Side-chain replacements in a minibinder against a DUF222 protein

The starting design is a helical minibinder of 93 residues, modelled against a DUF222 domain-containing protein from Pseudomonadota.

Target sequence: MDQMDERVARLKTAEDCEQFAKNALERNRPDLANEARKRAVELRAEACSASTQVEQECLAAVYAYEEVLTAKKHHRARASTTWQAINRHGLLHAVERAVNRGAELPHHPALLEMGLQDHAFEAVVVRHPELFSAQTVQRSRRRVDEWKRIPQSLRVKDGSSGGARTTMDDGIDRADDSRVERITR

Starting design: MSEEEERRLFRELDEVVREIVGESAEEREKLLDAIYDAPEGNDEPDKIIIKKVREYLRSGGDPKVLKRLARILEELSDEYEGLVEEIRREAER

Predicted complex (target, then binder):
Amino acid sequence: MDQMDERVARLKTAEDCEQFAKNALERNRPDLANEARKRAVELRAEACSASTQVEQECLAAVYAYEEVLTAKKHHRARASTTWQAINRHGLLHAVERAVNRGAELPHHPALLEMGLQDHAFEAVVVRHPELFSAQTVQRSRRRVDEWKRIPQSLRVKDGSSGGARTTMDDGIDRADDSRVERITR
Amino acid sequence: MSEEEERRLFRELDEVVREIVGESAEEREKLLDAIYDAPEGNDEPDKIIIKKVREYLRSGGDPKVLKRLARILEELSDEYEGLVEEIRREAER
């Protein structure tokens, strides 16, 4: 139905989504920042024009992982070793390797906090279990079940102190001056 | 980092890995896979990598090769920071 803010829905590029997310965080609206990050992930995956639905979902998971890396580093980060694994083994096997490389994937709490848990590698596996090894599916189901027991305390709550419904111009959708300055040069 | 720089670094990584483990394709793939798995993985990939680093040094390997490995990983990603420090420490022994 429609849970996405209309302004986020109108964003056309991942870069605009990233700027919107920055603006939302500056105005203490992490709920809107999460919506914009999710849209950025989906726009990046769509731009790759994958030939199957599962491949598009795998790509979205890589971009969601890059959102975690970007948040930790405070600047845009690329998941270089993941892309190399994709080059060497293909998308599905790269996702399978990502699931199997650690019992403790430290980016899971960050994904939950960002509202990106549907784009976790494990979530893709659970949605398409026929395409992955039995071990990978079992591991993914266990992790997804574990996350369901945790997430309420880790999720960013929509604006509890400023939680009025969005009805007035809060300026989040405007480009900030630094972007405008770079463009006009 | 550009995709061209990334491809160059992965080629250099392949070269250094071959120097460390020699002609065994199986050992080369095992070390490369551990390297690709090390970012935010469990500690098993790190153990595999450091075991190979130590075996290389014990066999008379050149510490300069390990310093080159550490530099390549550092350029590839900050996620290797702990591993890079450990490799450099081994190279100084």

The binder meets the target with its first, second and fifth helices and the loop after the second. Its acidic residues face the target's K73, R78, R88 and R97, while its aromatic F10, Y36 and Y80 lie against the target's stretch from S80 to R88. All structures and effects here are predicted, and none comes from measurement. Each round is compared with the template, the best design so far.

Round 1. When E to S at position 79 is introduced, the predicted complex is weaker. In the template, this fifth-helix glutamate hydrogen-bonds to the target's Y65 and rests against its L69. The variant cannot be placed reliably, but serine is probably too short to do both jobs.

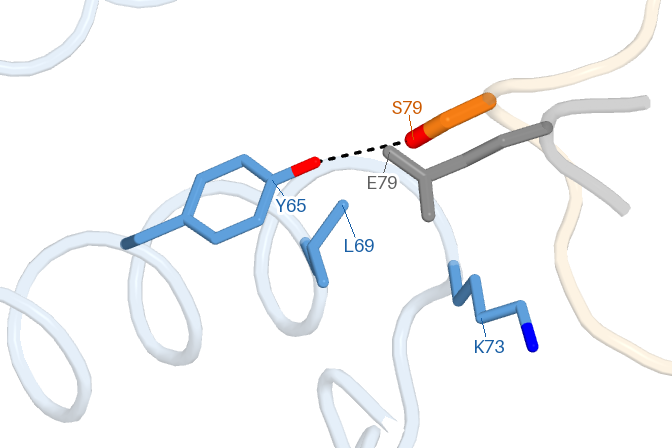
E to S at position 79 near the target's Y65, L69 and K73, with the old side chain gray, the new one orange and target residues blue. The close-ups each come from a single predicted structure, whose polar contacts are dashed; a bond that most other predictions lack is treated as absent in the text.

Round 2. The variant with E to R at position 40, L to E at 76 and E to H at 79 is a drop, predicted to bind far worse. Both original glutamates touch the target's Y65, and the leucine grazes its S80. No dependable pose emerges, and the three replacements cannot be judged separately.

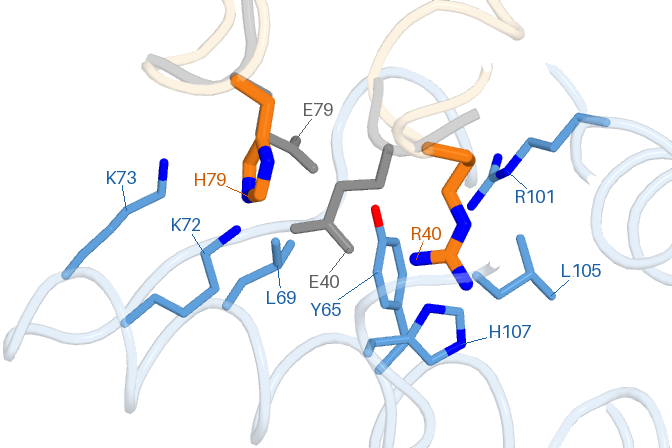
E to R at 40 and E to H at 79, overlaid on the template's pose near the target's Y65, L69 and R101.

Round 3. In the computational screen, E to F at position 3, E to M at 6 and E to M at 40 are together predicted to weaken binding sharply. Binder E3 only brushes the target's R78, but E6 forms a salt bridge with it, and E40 lies against target Y65. Losing three carboxylates may be costly opposite so basic a surface, though the variant's placement is uncertain.

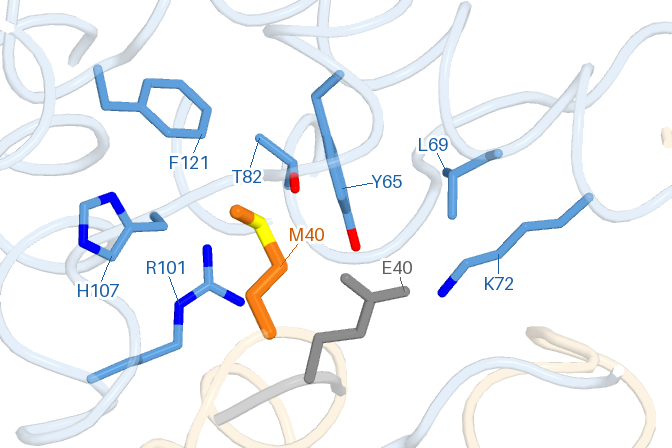
E to M at 40 near the target's Y65, R101 and H107.

Round 4. When it comes to E to H at position 6, predicted binding gets much worse. This first-helix glutamate pairs with the target's R78, hydrogen-bonds to its S80 and packs against both. The new contacts are unresolved, but a mostly neutral histidine is unlikely to replace the salt bridge.

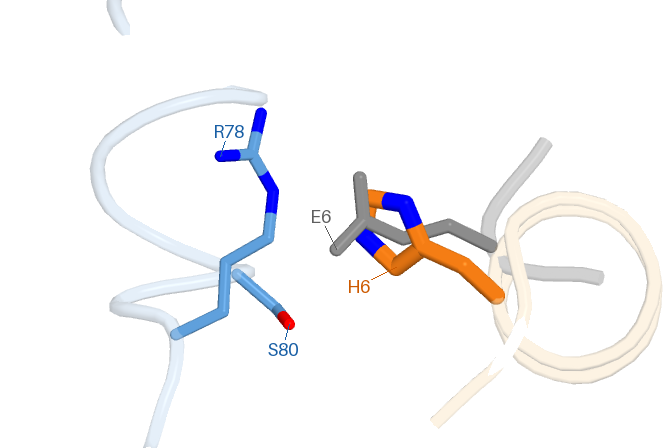
E to H at 6 beside the target's R78 and S80.

Round 5. With E to Y at position 29, the modelled complex is much weaker and has no trustworthy arrangement. Binder E29, on the second helix, forms a salt bridge with the target's R88. Tyrosine can stack against arginine, but it lacks the negative charge that seems to matter here.

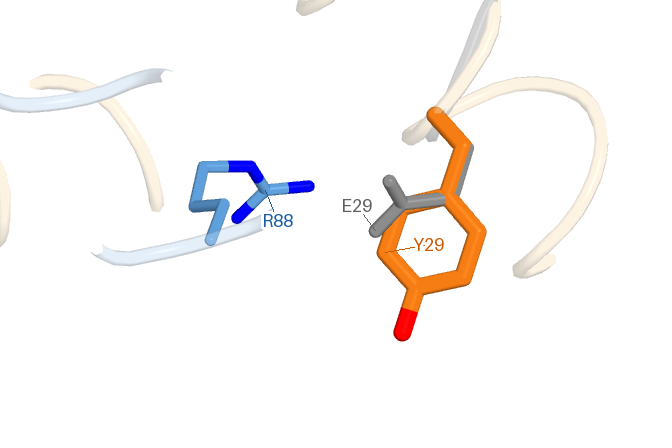
E to Y at 29, overlaid on the template's pose beside the target's R88.

Round 6. The variant with F to R at position 10 is a drop, expected to bind far worse. The original ring, on the first helix, covers the target's S80, T81 and Q84. The variant finds no convincing fit, perhaps because a flexible, charged chain substitutes poorly for a flat, nonpolar face.

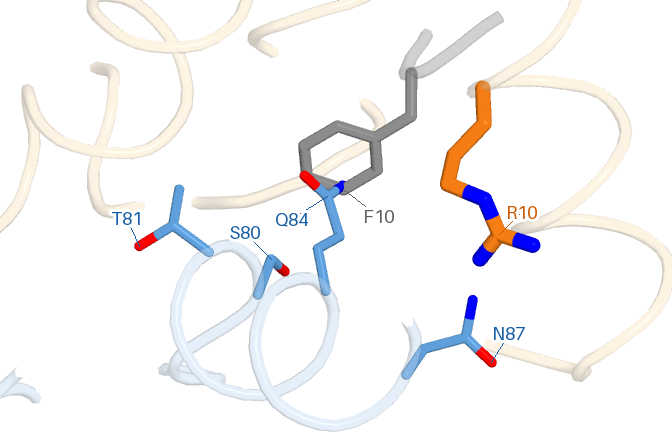
F to R at 10 near the target's S80, T81 and Q84.

Round 7. E to R at position 29 is predicted to weaken binding greatly, leaving the pose unsettled. The salt-bridge partner of the target's R88 becomes a like charge that would repel it. Since neutral tyrosine also fares badly, loss of the acid is the likely common cause.

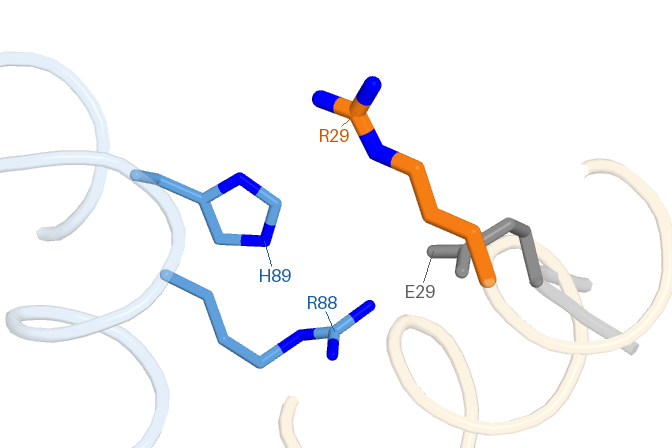
E to R at 29 near the target's R88 and H89.

Round 8. As for F to E at position 10 with L to R at 32, predicted binding gets far worse. The ring that covers target S80, T81 and Q84 is removed, and a leucine at the edge of target R88 turns positive. Either could explain why no clear binding mode remains.

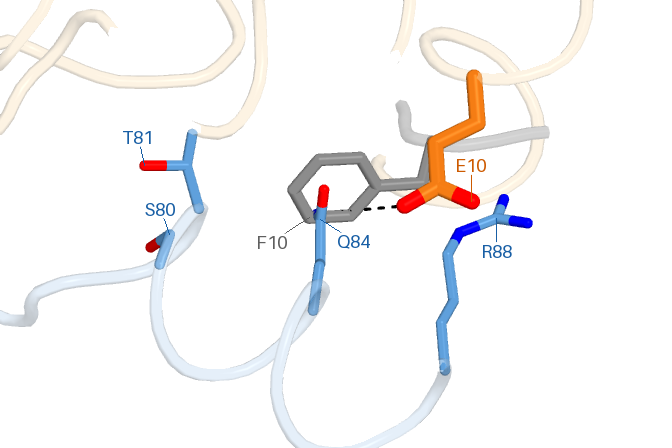
F to E at 10 near the target's S80, T81, Q84 and R88.

Round 9. When E to Q at position 6 is introduced, the computed complex is much weaker and its geometry doubtful. Glutamine keeps glutamate's size and could still hydrogen-bond to the target's S80, but it cannot form a salt bridge with target R78. This near match in shape points to charge as the requirement.

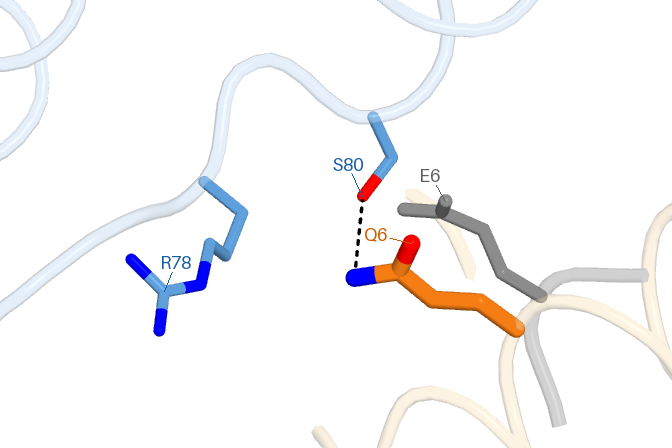
E to Q at 6 beside the target's R78 and S80.

Round 10. The variant with D to E at position 14 is a keeper, predicted to bind better, and becomes the template. The first-helix aspartate has no consistent target contact, while the longer glutamate just reaches the target's Q84. So light a touch hardly explains the gain, and glutamate's greater preference for helices may contribute.

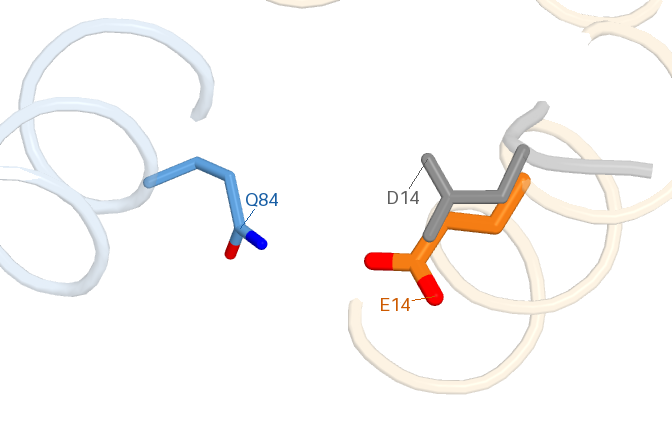
D to E at 14 beside the target's Q84.

Round 11. In the screen, E to L at position 6, F to Q at 10 and E to N at 40 are predicted to weaken binding severely. The pairing with target R78 and the ring against target S80 and Q84 are both given up. So is binder E40, which in this template hydrogen-bonds to the target's T82 and forms a salt bridge with its R101. The model offers no firm pose to separate these losses.

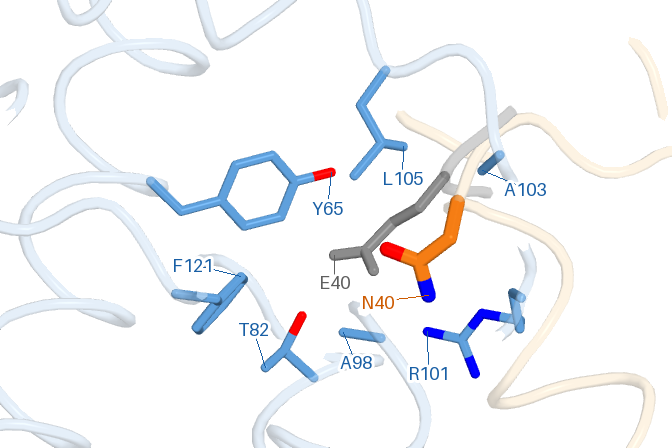
E to N at 40 near the target's Y65, T82 and R101.

Round 12. When it comes to F to Y at position 10, N to Y at 42 and Y to Q at 80, expected binding gets much worse. Binder N42, in the loop, hydrogen-bonds to the backbone of target R101, and binder Y80 rests on target T81. A bulky ring may disrupt the first contact and glutamine may cover the second poorly. With the pose unresolved, the added hydroxyl at 10 cannot be assessed.

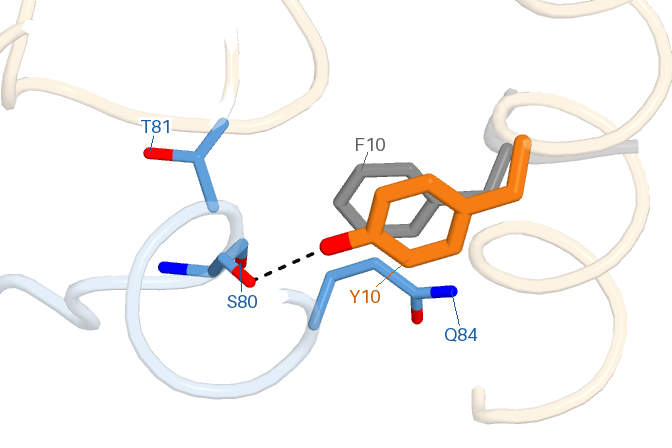
F to Y at 10 near the target's S80, T81 and Q84.

Round 13. With E to Y at position 29, D to E at 37 and N to F at 42, the predicted complex is far weaker and poorly defined. Binder D37 bridges the target's R97 and R101, and N42 packs against its R101 and G102. Tyrosine at 29 is already damaging alone, so we learn little about the other two replacements.

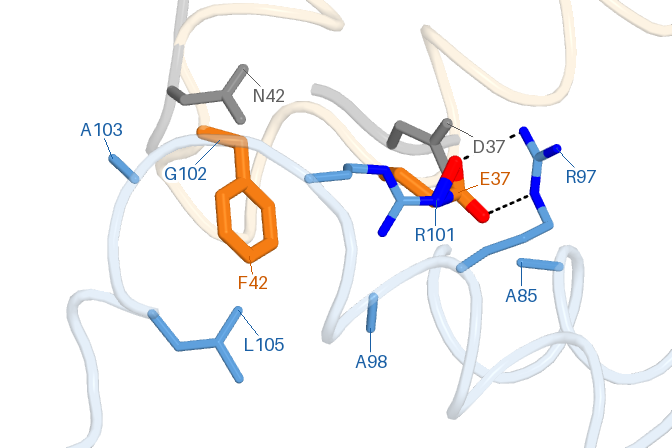
N to F at 42 and D to E at 37 near the target's R97, R101 and G102.

Round 14. The variant with V to E at position 17, P to I at 39 and G to E at 82 is a drop, modelled as binding far worse with no settled position. Of the original residues, only P39 touches the target, lightly at T81. The contacts do not explain the loss, which might arise within the binder's own fold.

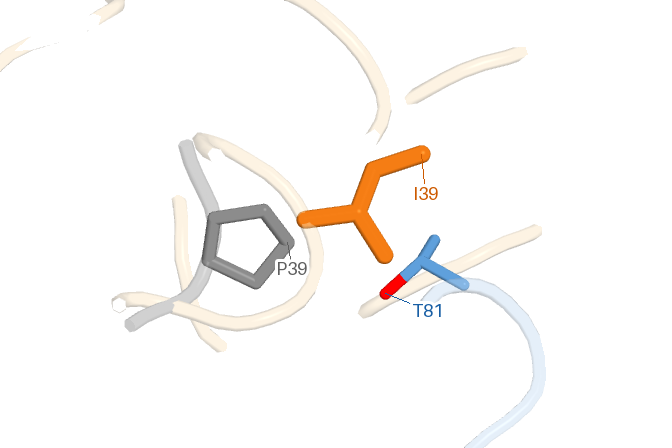
P to I at 39, overlaid on the template's pose beside the target's T81.

Round 15. S to D at position 24 with Y to F at 80 is predicted to strengthen binding, and both enter the template. Loop position 24 has no lasting target contact before or after. Phenylalanine packs against the target's T81 as tyrosine does, so the hydroxyl appears dispensable. The contacts do not reveal which replacement helps.

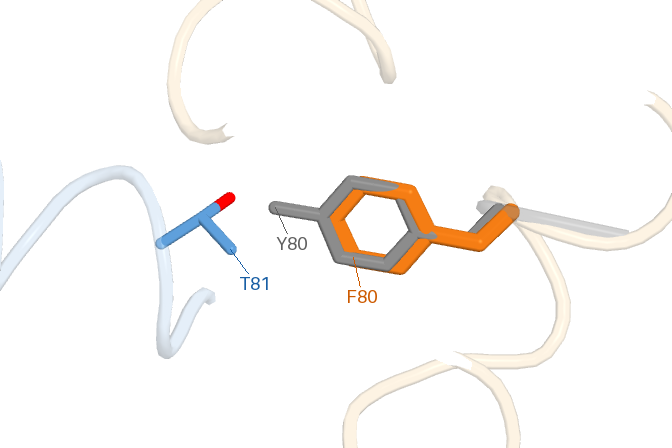
Y to F at 80 beside the target's T81.

Round 16. As for E to A at position 6, Y to R at 36 and D to N at 37, predicted binding gets far worse. The replaced acids pair with the target's R78, R97 and R101, and binder Y36 lies across its T81, Q84 and R88. No reliable complex results, plausibly because two negative charges are lost and a positive one is added near these arginines.

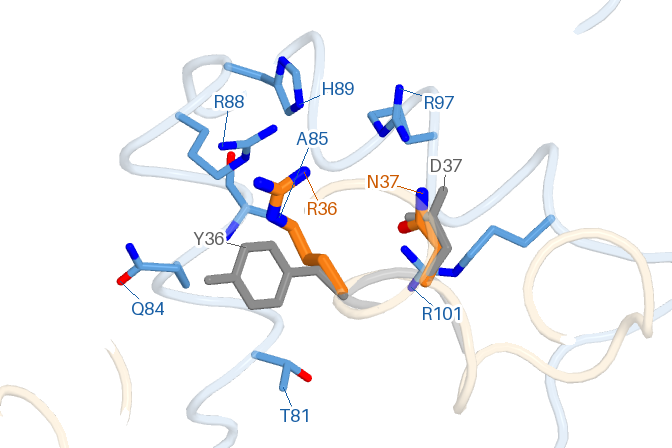
Y to R at 36 and D to N at 37, overlaid on the template's pose near the target's Q84, R88, R97 and R101.

Round 17. When E to D at position 40, G to A at 41 and D to Y at 78 are introduced, the predicted complex is tighter, and all three are carried forward. Binder D40 gives up a hydrogen bond to target Y65 and packing on R101, but packs against Y65, P106 and H107 and hydrogen-bonds to both the backbone and side chain of H107. Binder A41 rests on target R101, which glycine only skims. Binder Y78 trades a salt bridge with target K73 for packing on L69, K72 and K73, whose nonpolar carbons suit a ring. Binder E79 also regains contact with target L69. Closer packing may explain the gain, but no one replacement can claim it.

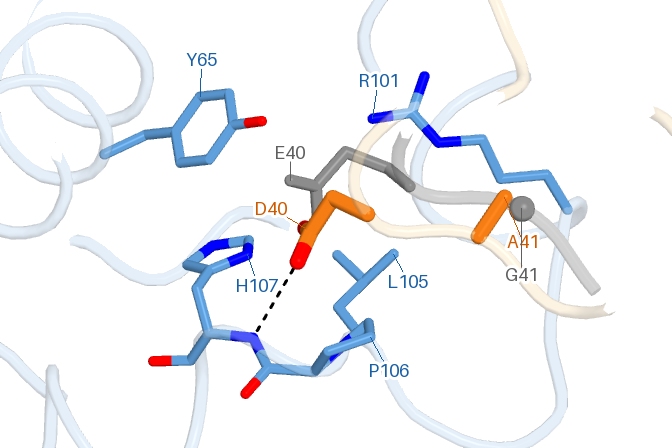
E to D at 40 and G to A at 41 near the target's Y65, R101, P106 and H107.

Round 18. The variant with E to K at position 6, L to Y at 32 and E to D at 79 is a drop, predicted to bind far worse. Lysine puts a like charge opposite target R78, tyrosine may crowd target R88 where leucine packs, and aspartate may fall short of target Y65. These remain inferences, since the variant cannot be positioned with confidence.

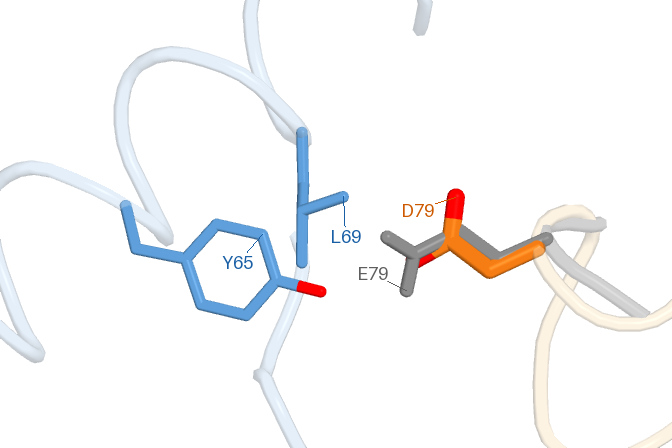
E to D at 79, overlaid on the template's pose beside the target's Y65 and L69.

The best design overall is the template from round 17. It carries E14, D24, D40, A41, Y78 and F80, has a confidently modelled interface and is predicted to bind far better than the start.

Final design: MSEEEERRLFRELEEVVREIVGEDAEEREKLLDAIYDAPDANDEPDKIIIKKVREYLRSGGDPKVLKRLARILEELSYEFEGLVEEIRREAER

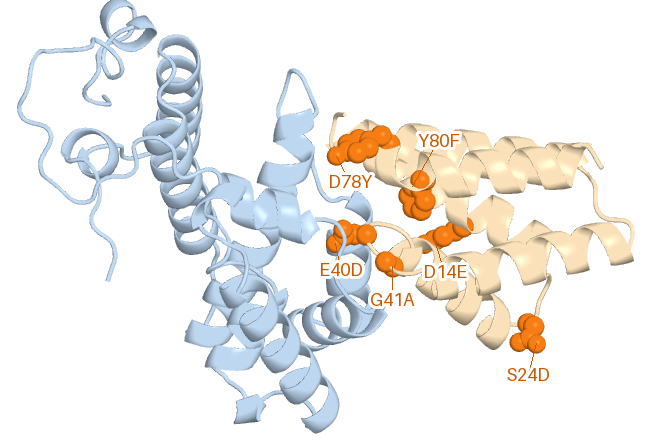
The final complex, with the target pale blue, the binder pale orange and side chains that differ from the start as orange spheres.

The predictions favor a binder that meets this target's arginines with acids and covers the surface between them with rings. Single replacements give the clearest support to glutamate at binder positions 6 and 29, facing target R78 and R88, glutamate at 79, reaching target Y65, and phenylalanine at 10, over target S80, T81 and Q84. They also favor glutamate over aspartate at 14.

With less direct support, the models favor binder D33 and D37 against target R97, aromatic residues at binder positions 36, 78 and 80, and compact D40, A41 and N42 along the target's R101 to H107. They argue against neutralizing or reversing the charge at binder positions 6 and 29, shortening the side chain at 79, or putting a charged residue at 10.